Engineer: The binder covers a target surface that mixes basic loops with hydrophobic patches. The target is 5-formyltetrahydrofolate cyclo-ligase-like isoform X2 from Liolophura japonica, and the minibinder has 87 residues in three helices.

Target sequence: MVKHSYLPLDCLCLRQNRRLSLSIIQVHKSLLSLAMLLKMPQYQQSRRVSVFLSMKDEIQTHKIMEDLFSSRKDCFIPQYSKAGMKMVRLDSTADYNSLPETRWKIKQPALDDVREDALDTGGLDLILMPGLGFTKRGLRLGRGKGYYDNYLRLCRKKGSNPLTIALAYSVQILDDIPMSESDVPVDHVLFADKSEMRQ

Starting binder: MSLEEKRKDILEYLEDLADEFEHLERVIKKMKKKSYRKYVGLLAEETAESFGKELEEFIEVGGDEKDIERLERNYRRFFRFVEEVLS

Modelled complex:
Amino acid sequence: MVKHSYLPLDCLCLRQNRRLSLSIIQVHKSLLSLAMLLKMPQYQQSRRVSVFLSMKDEIQTHKIMEDLFSSRKDCFIPQYSKAGMKMVRLDSTADYNSLPETRWKIKQPALDDVREDALDTGGLDLILMPGLGFTKRGLRLGRGKGYYDNYLRLCRKKGSNPLTIALAYSVQILDDIPMSESDVPVDHVLFADKSEMRQ
Amino acid sequence: MSLEEKRKDILEYLEDLADEFEHLERVIKKMKKKSYRKYVGLLAEETAESFGKELEEFIEVGGDEKDIERLERNYRRFFRFVEEVLS
């Protein structure tokens, strides 16, 4: 029998204070990285783009998704299952708003919501890569499941070679990240320098 | 979905969160710079807090007592590790 000894409640209080501070800083730095992406010729020329869907309190990919729709680019989003990850079409902001959330607090189409799979209809030009940390040379710290690494290998197996771009906060930039042989580096890591914070 | 299926679903998610925590733990142990260890420590803390919330739900839906005891021991270990890293 579990007594109400303390642990979950104590951790919630500490997290609330840290979470509020981090959210404010992260939102500001994400806008600078977004501006860098929108000016990048490889993004401007891309047609078929996948974008990961972030948690609600970190809505930086939401702005990218809106740019994809307004620029008439094809937008694809992750759909996770026990079989792996697929990139499936997202049609509009209204489509995004109607998506359910998983227990991981990430929006994705329900598994019985059948959608166009990017690899079946021509592949992707560009993949926006999520991560918890990055190096300037493209090493990426993920959550340990290898979904994106496996997906990139699948793309290459099918003759597709999308460009990979990460948007990072400056605090996410590390000098080195422990990597395994199965990890796939990111082609470009966009981040705001501290000297650019005031401009 | 039956109540037993719901308990199994929550238990599987709890095991996924523990796996993520242990992944971050392994990364932290390989890092030498204290600032990087603290950054990843904050990420591990977020995972541990999510684990605690889901454990509360597992208890509310009548999760098995042996599983609850094991999961609480994991949570205490996670919290202790985070405290050491962030101190």

How should I read the outcomes?

Analyst: Every structure and every verdict on binding is a prediction from a modeled interface, with nothing measured. Each design adds a binder mutation to the template, the best design so far, and is compared with it.

Engineer: Binder Tyr13, in helix 1, rests against target Arg103 and Trp104 and hydrogen-bonds to the Arg103 backbone. What does Y13T do?

Analyst: Predicted affinity holds steady. Threonine keeps only the Arg103 packing, but the binder shifts and its Lys30 pairs with target Glu181, which may offset the loss.

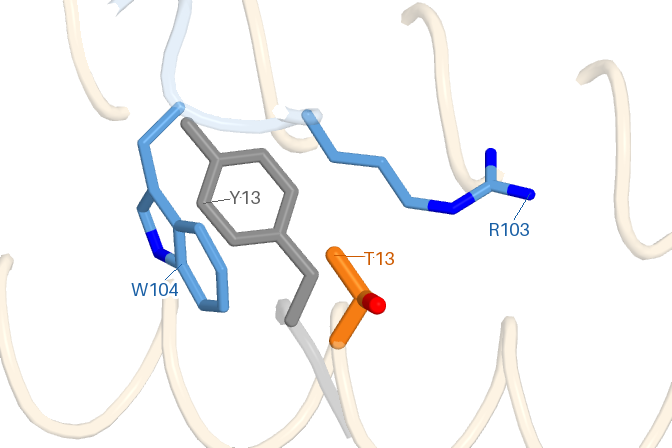
Y13T beside target Arg103 and Trp104, with the old side chain gray, the new one orange and target residues blue. Only one of the repeated predictions is pictured each time, with dashes for its possible hydrogen bonds; only those that persist from model to model count as bonds in the text.

Engineer: In helix 2, binder Tyr39 touches target Leu132 and Gln172 and hydrogen-bonds to the Leu132 backbone. What about Y39F?

Analyst: The complex is predicted to be about as stable. The hydrogen bond goes, while the ring lies against target Val171 and Gln172, so the hydroxyl seems dispensable.

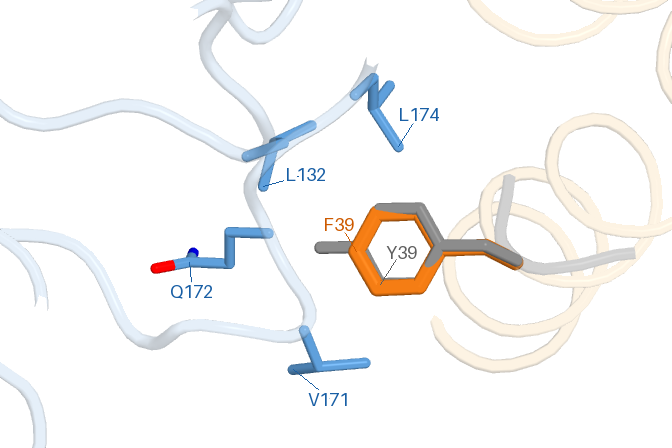
Y39F with target Leu132, Val171, Gln172 and Leu174.

Engineer: Binder Ser50 only grazes target Arg15. Does S50T matter?

Analyst: Predicted affinity hardly moves. The binder shifts, but threonine finds no lasting partner, suggesting that this position contributes little.

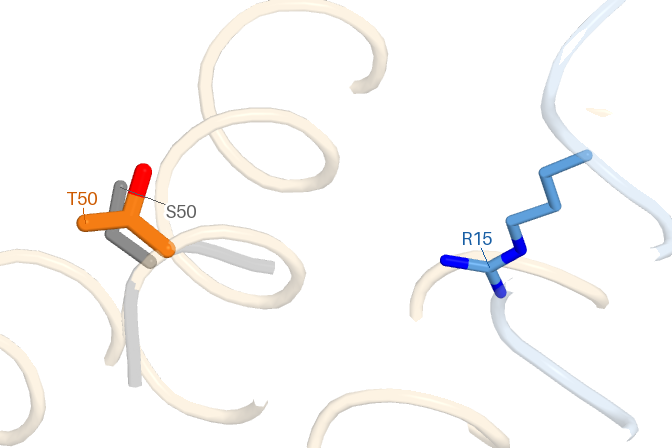
S50T near target Arg15.

Engineer: In helix 3, binder Tyr75 contacts target Leu7, Pro8 and Cys11, with a hydrogen bond to the Leu7 backbone. How does Y75I fare?

Analyst: It is predicted to destabilize the complex. Isoleucine touches only target Tyr6, and helix 1 loses contacts with target Pro178 as the binder moves. A shorter, branched side chain probably cannot replace tyrosine's reach and broad ring.

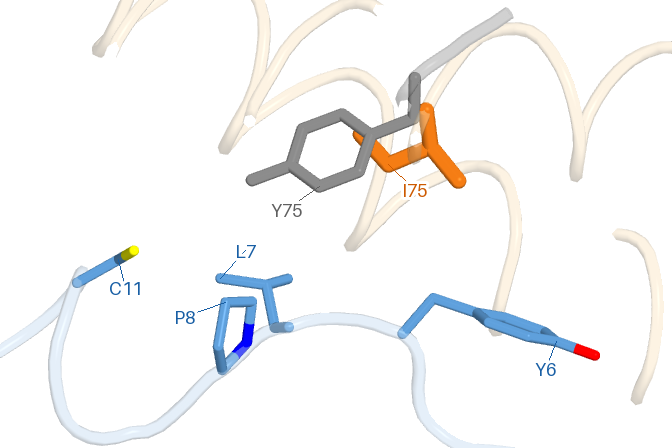
Y75I with target Tyr6, Leu7, Pro8 and Cys11.

Engineer: Binder His23 hydrogen-bonds to the backbone of target Gly142 and lies along Arg143 and Gly144. And H23F?

Analyst: Predicted affinity is essentially unchanged. Phenylalanine meets target Leu132 and Arg143 in a shifted pose, perhaps trading the hydrogen bond for hydrophobic contact.

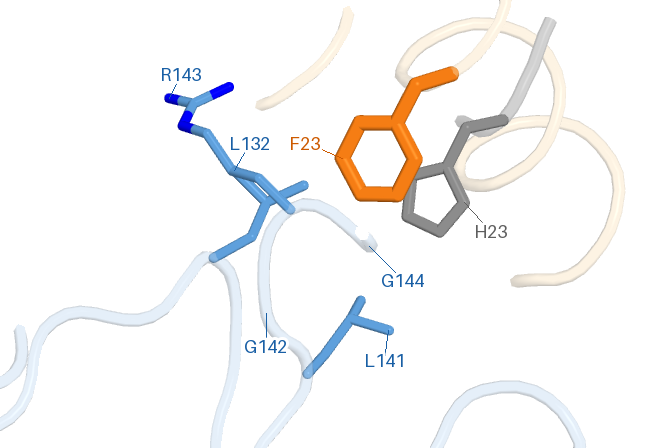
H23F with target Leu132, Gly142, Arg143 and Gly144.

Engineer: Binder Arg76 leans on target Leu7. What happens with R76K?

Analyst: The mutation is predicted to be neutral. Lysine makes no consistent contact, so that packing probably adds little.

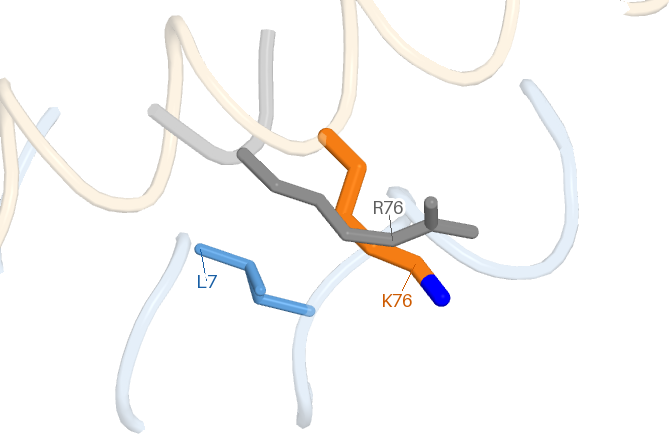
R76K near target Leu7.

Engineer: Binder Lys53 touches target Leu12 and sits near the like charge of target Arg15. What does K53A bring?

Analyst: Predicted stability stays level. Alanine makes no steady contact, and losing both packing and repulsion may cancel out.

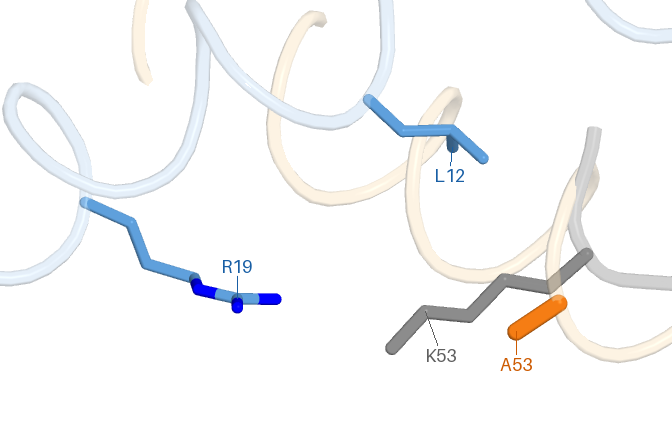
K53A with target Leu12 and Arg19.

Engineer: Binder Val27 sits against target Leu141 and Pro178. How about V27K?

Analyst: Predicted affinity stays about the same. Lysine keeps both contacts, hydrogen-bonds to the Pro178 backbone and forms a salt bridge with target Asp183. The cost of desolvating and ordering it may absorb the gain. The starting binder is still the template.

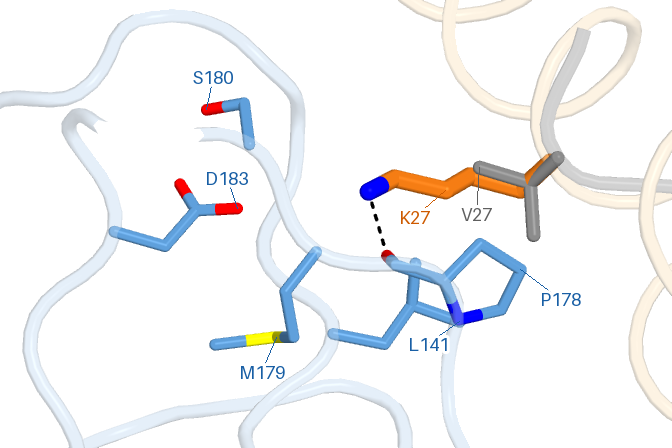
V27K with target Leu141, Pro178 and Asp183.

Engineer: Binder Glu45, in helix 2, lies against target Arg18 and forms a salt bridge with it. What follows from E45L?

Analyst: Predicted affinity rises, and this design becomes the template. Leucine rests on target Arg15, possibly favoring the nonpolar stem of its side chain. The binder also resettles, bringing its Leu24 to target Leu132 and its Lys30 to target Glu181. Those contacts appeared with Y13T too, so they are unlikely to explain the gain alone.

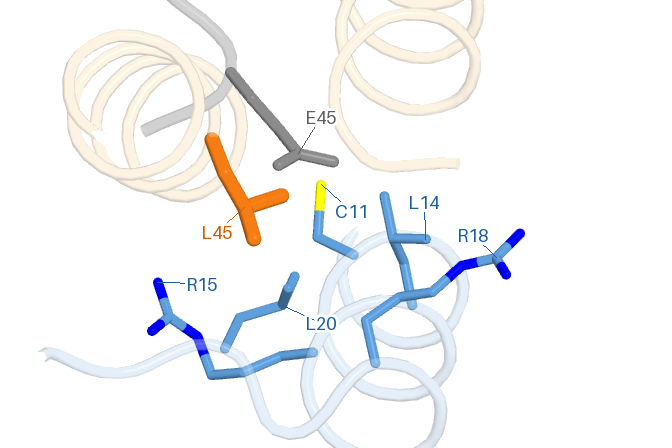
E45L with target Cys11, Leu14, Arg15 and Arg18.

Engineer: In this template, binder Tyr13 still touches target Arg103 and Trp104 and bonds to the Arg103 backbone. What does Y13D do?

Analyst: It leaves predicted affinity much as it was. Aspartate gives up Trp104 and the backbone bond but forms a salt bridge with Arg103. Binder Asp9 loses its own bridge to that arginine, so one acid may simply replace another.

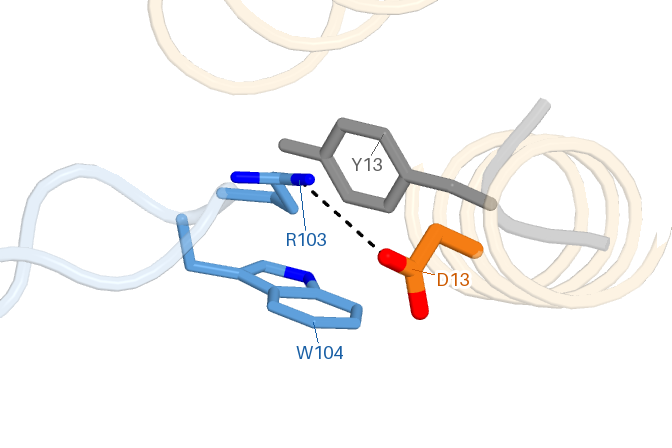
Y13D beside target Arg103 and Trp104.

Engineer: Binder Tyr39 now contacts target Leu22, Tyr169, Val171 and Gln172 and hydrogen-bonds to the backbone of target Asp57. What about Y39K?

Analyst: Predicted affinity falls sharply. In a shifted pose, lysine touches target Leu174 and bonds to the backbone of target Ile173, abandoning the former partners. Since phenylalanine was tolerated earlier, this largely nonpolar patch probably prefers a ring to a flexible, charged chain.

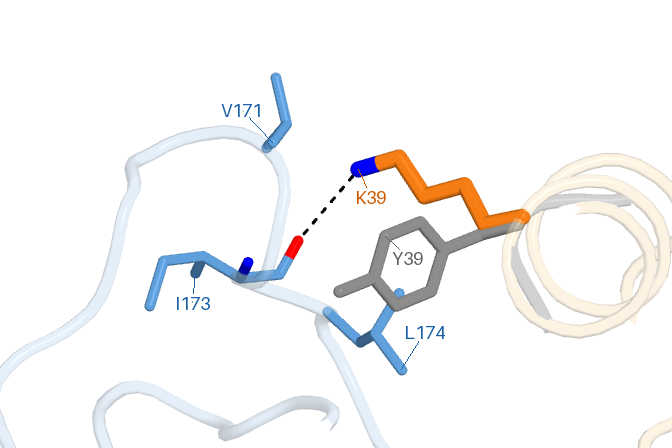
Y39K, with the old binder laid onto the new pose, near target Val171, Ile173 and Leu174.

Engineer: Binder Tyr36, also in helix 2, covers target Leu132, Gly133, Gln172 and Leu174 and bonds to the Leu132 backbone. How does Y36D fare?

Analyst: It is predicted to stabilize the complex, so the template now carries E45L and Y36D. Aspartate keeps Leu174 and hydrogen-bonds to the backbone of target Asp175, despite their like charges. The binder shifts, and its Asp16 and Asp19 form salt bridges with target Lys145. The smaller side chain may let helix 1 settle against that basic loop.

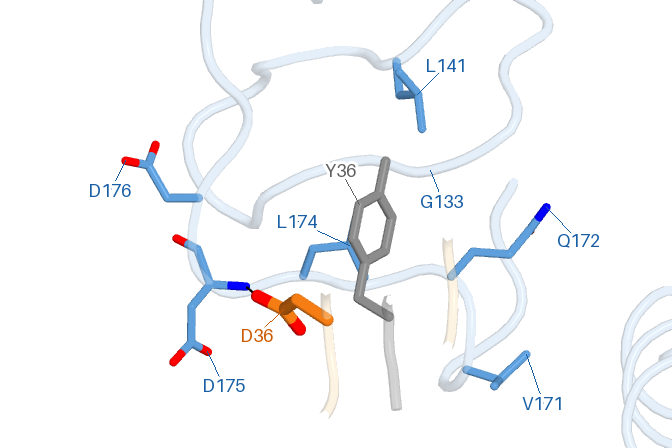
Y36D with target Gly133, Gln172, Leu174 and Asp175.

Engineer: Here binder Tyr39 bonds to the backbone of target Leu132 again and touches Val171, Gln172 and Leu174. What does Y39F do in this setting?

Analyst: Predicted affinity shows no real change. Phenylalanine keeps that packing and adds target Ile25, again suggesting that the ring matters more than the hydroxyl.

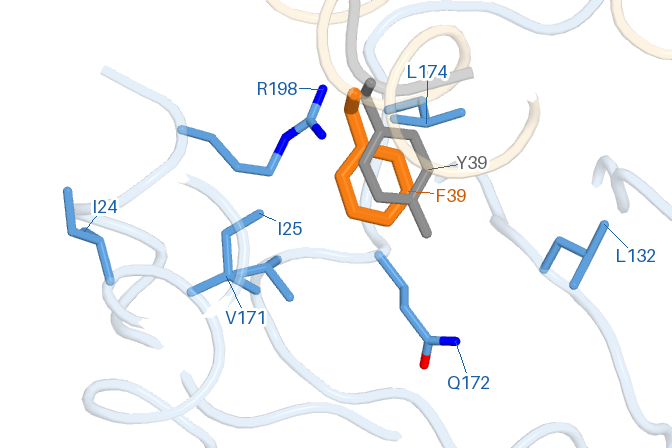
Y39F with target Ile25, Leu132, Val171, Gln172 and Leu174.

Engineer: Binder Asp36 touches target Leu174 and bonds to the backbone of target Asp175, close to its negative charge. And D36R?

Analyst: It is predicted to destabilize the complex greatly. Arginine keeps Leu174 but loses the backbone bond and makes no salt bridge with Asp175. With aspartate ahead of both tyrosine and arginine, a short hydrogen-bond acceptor seems to count for more here than opposite charge.

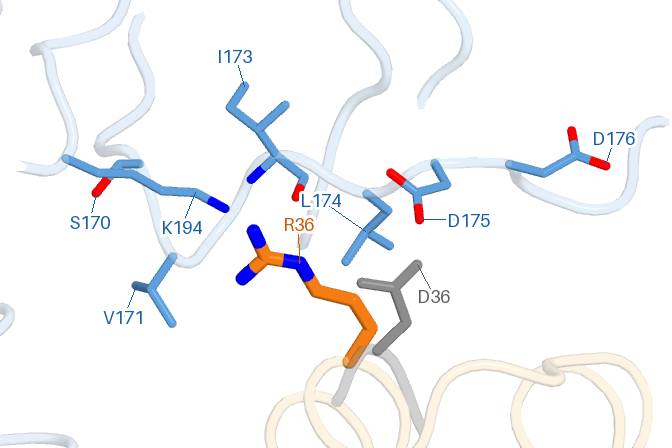
D36R with target Leu174, Asp175 and Asp176.

Engineer: Binder Lys8, in helix 1, has no lasting contact with the target. What comes of K8E?

Analyst: Predicted affinity is about level. Glutamate finds no partner either, so the charge is probably too remote to matter.

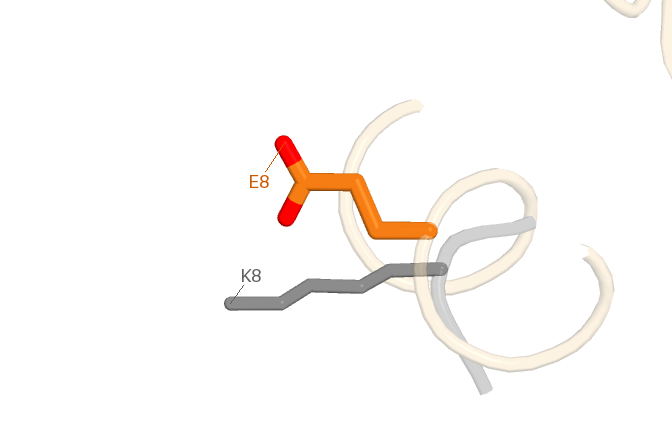
K8E, with no target residue close enough to be drawn.

Engineer: Binder His23 still bonds to the backbone of target Gly142 and touches Arg143 and Gly144. What does H23F do on this template?

Analyst: Predicted stability barely differs. Phenylalanine keeps Arg143 and Gly144 and adds target Leu141, which may compensate for the missing hydrogen bond.

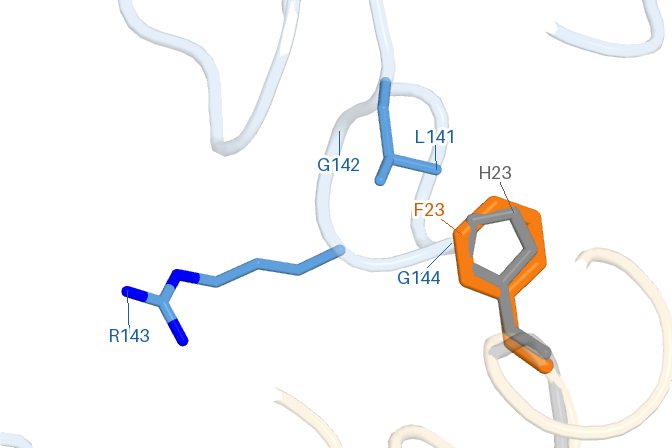
H23F with target Leu141, Gly142, Arg143 and Gly144.

Engineer: Which design is best overall?

Analyst: The one with E45L and Y36D. Its predicted affinity is far above the starting binder's, and its interface is modeled with confidence.

Final binder: MSLEEKRKDILEYLEDLADEFEHLERVIKKMKKKSDRKYVGLLALETAESFGKELEEFIEVGGDEKDIERLERNYRRFFRFVEEVLS

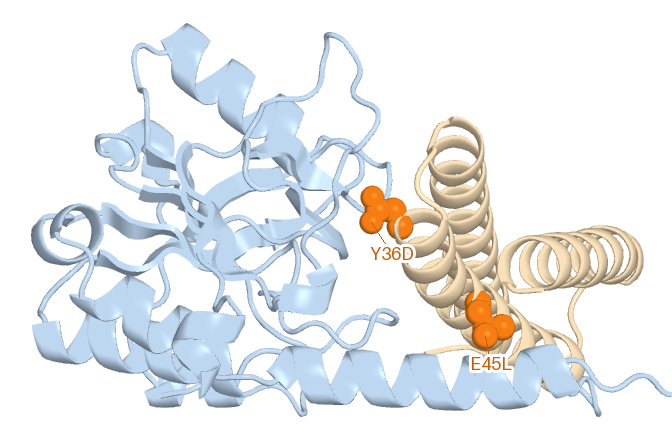
The final complex, with the target pale blue, the binder pale orange and the E45L and Y36D side chains as orange spheres.

Engineer: So what does this target want from a binder?

Analyst: In helix 2, the predictions favor a short acceptor such as Asp36 facing the backbone of target Asp175, an aromatic ring at 39 against target Val171, Gln172 and Leu174, and leucine over glutamate at 45. Leu45 has no steady target contact in the final model, so the contacts leave its role unclear. In helix 3, they favor Tyr75 beside target Tyr6 and Leu7.

Helix 1 presents acids to the target's basic loops, pairing Asp16 and Asp19 with target Lys145 and Glu20 with target Arg143, though no mutation tests those pairs directly. Binder positions 13, 23 and 27 touch the target yet tolerate the replacements tried.

The predictions argue against lysine at 39, arginine at 36 and isoleucine at 75. They also caution against designing by charge alone, since new salt bridges at 13 and 27 leave predicted affinity about where it was.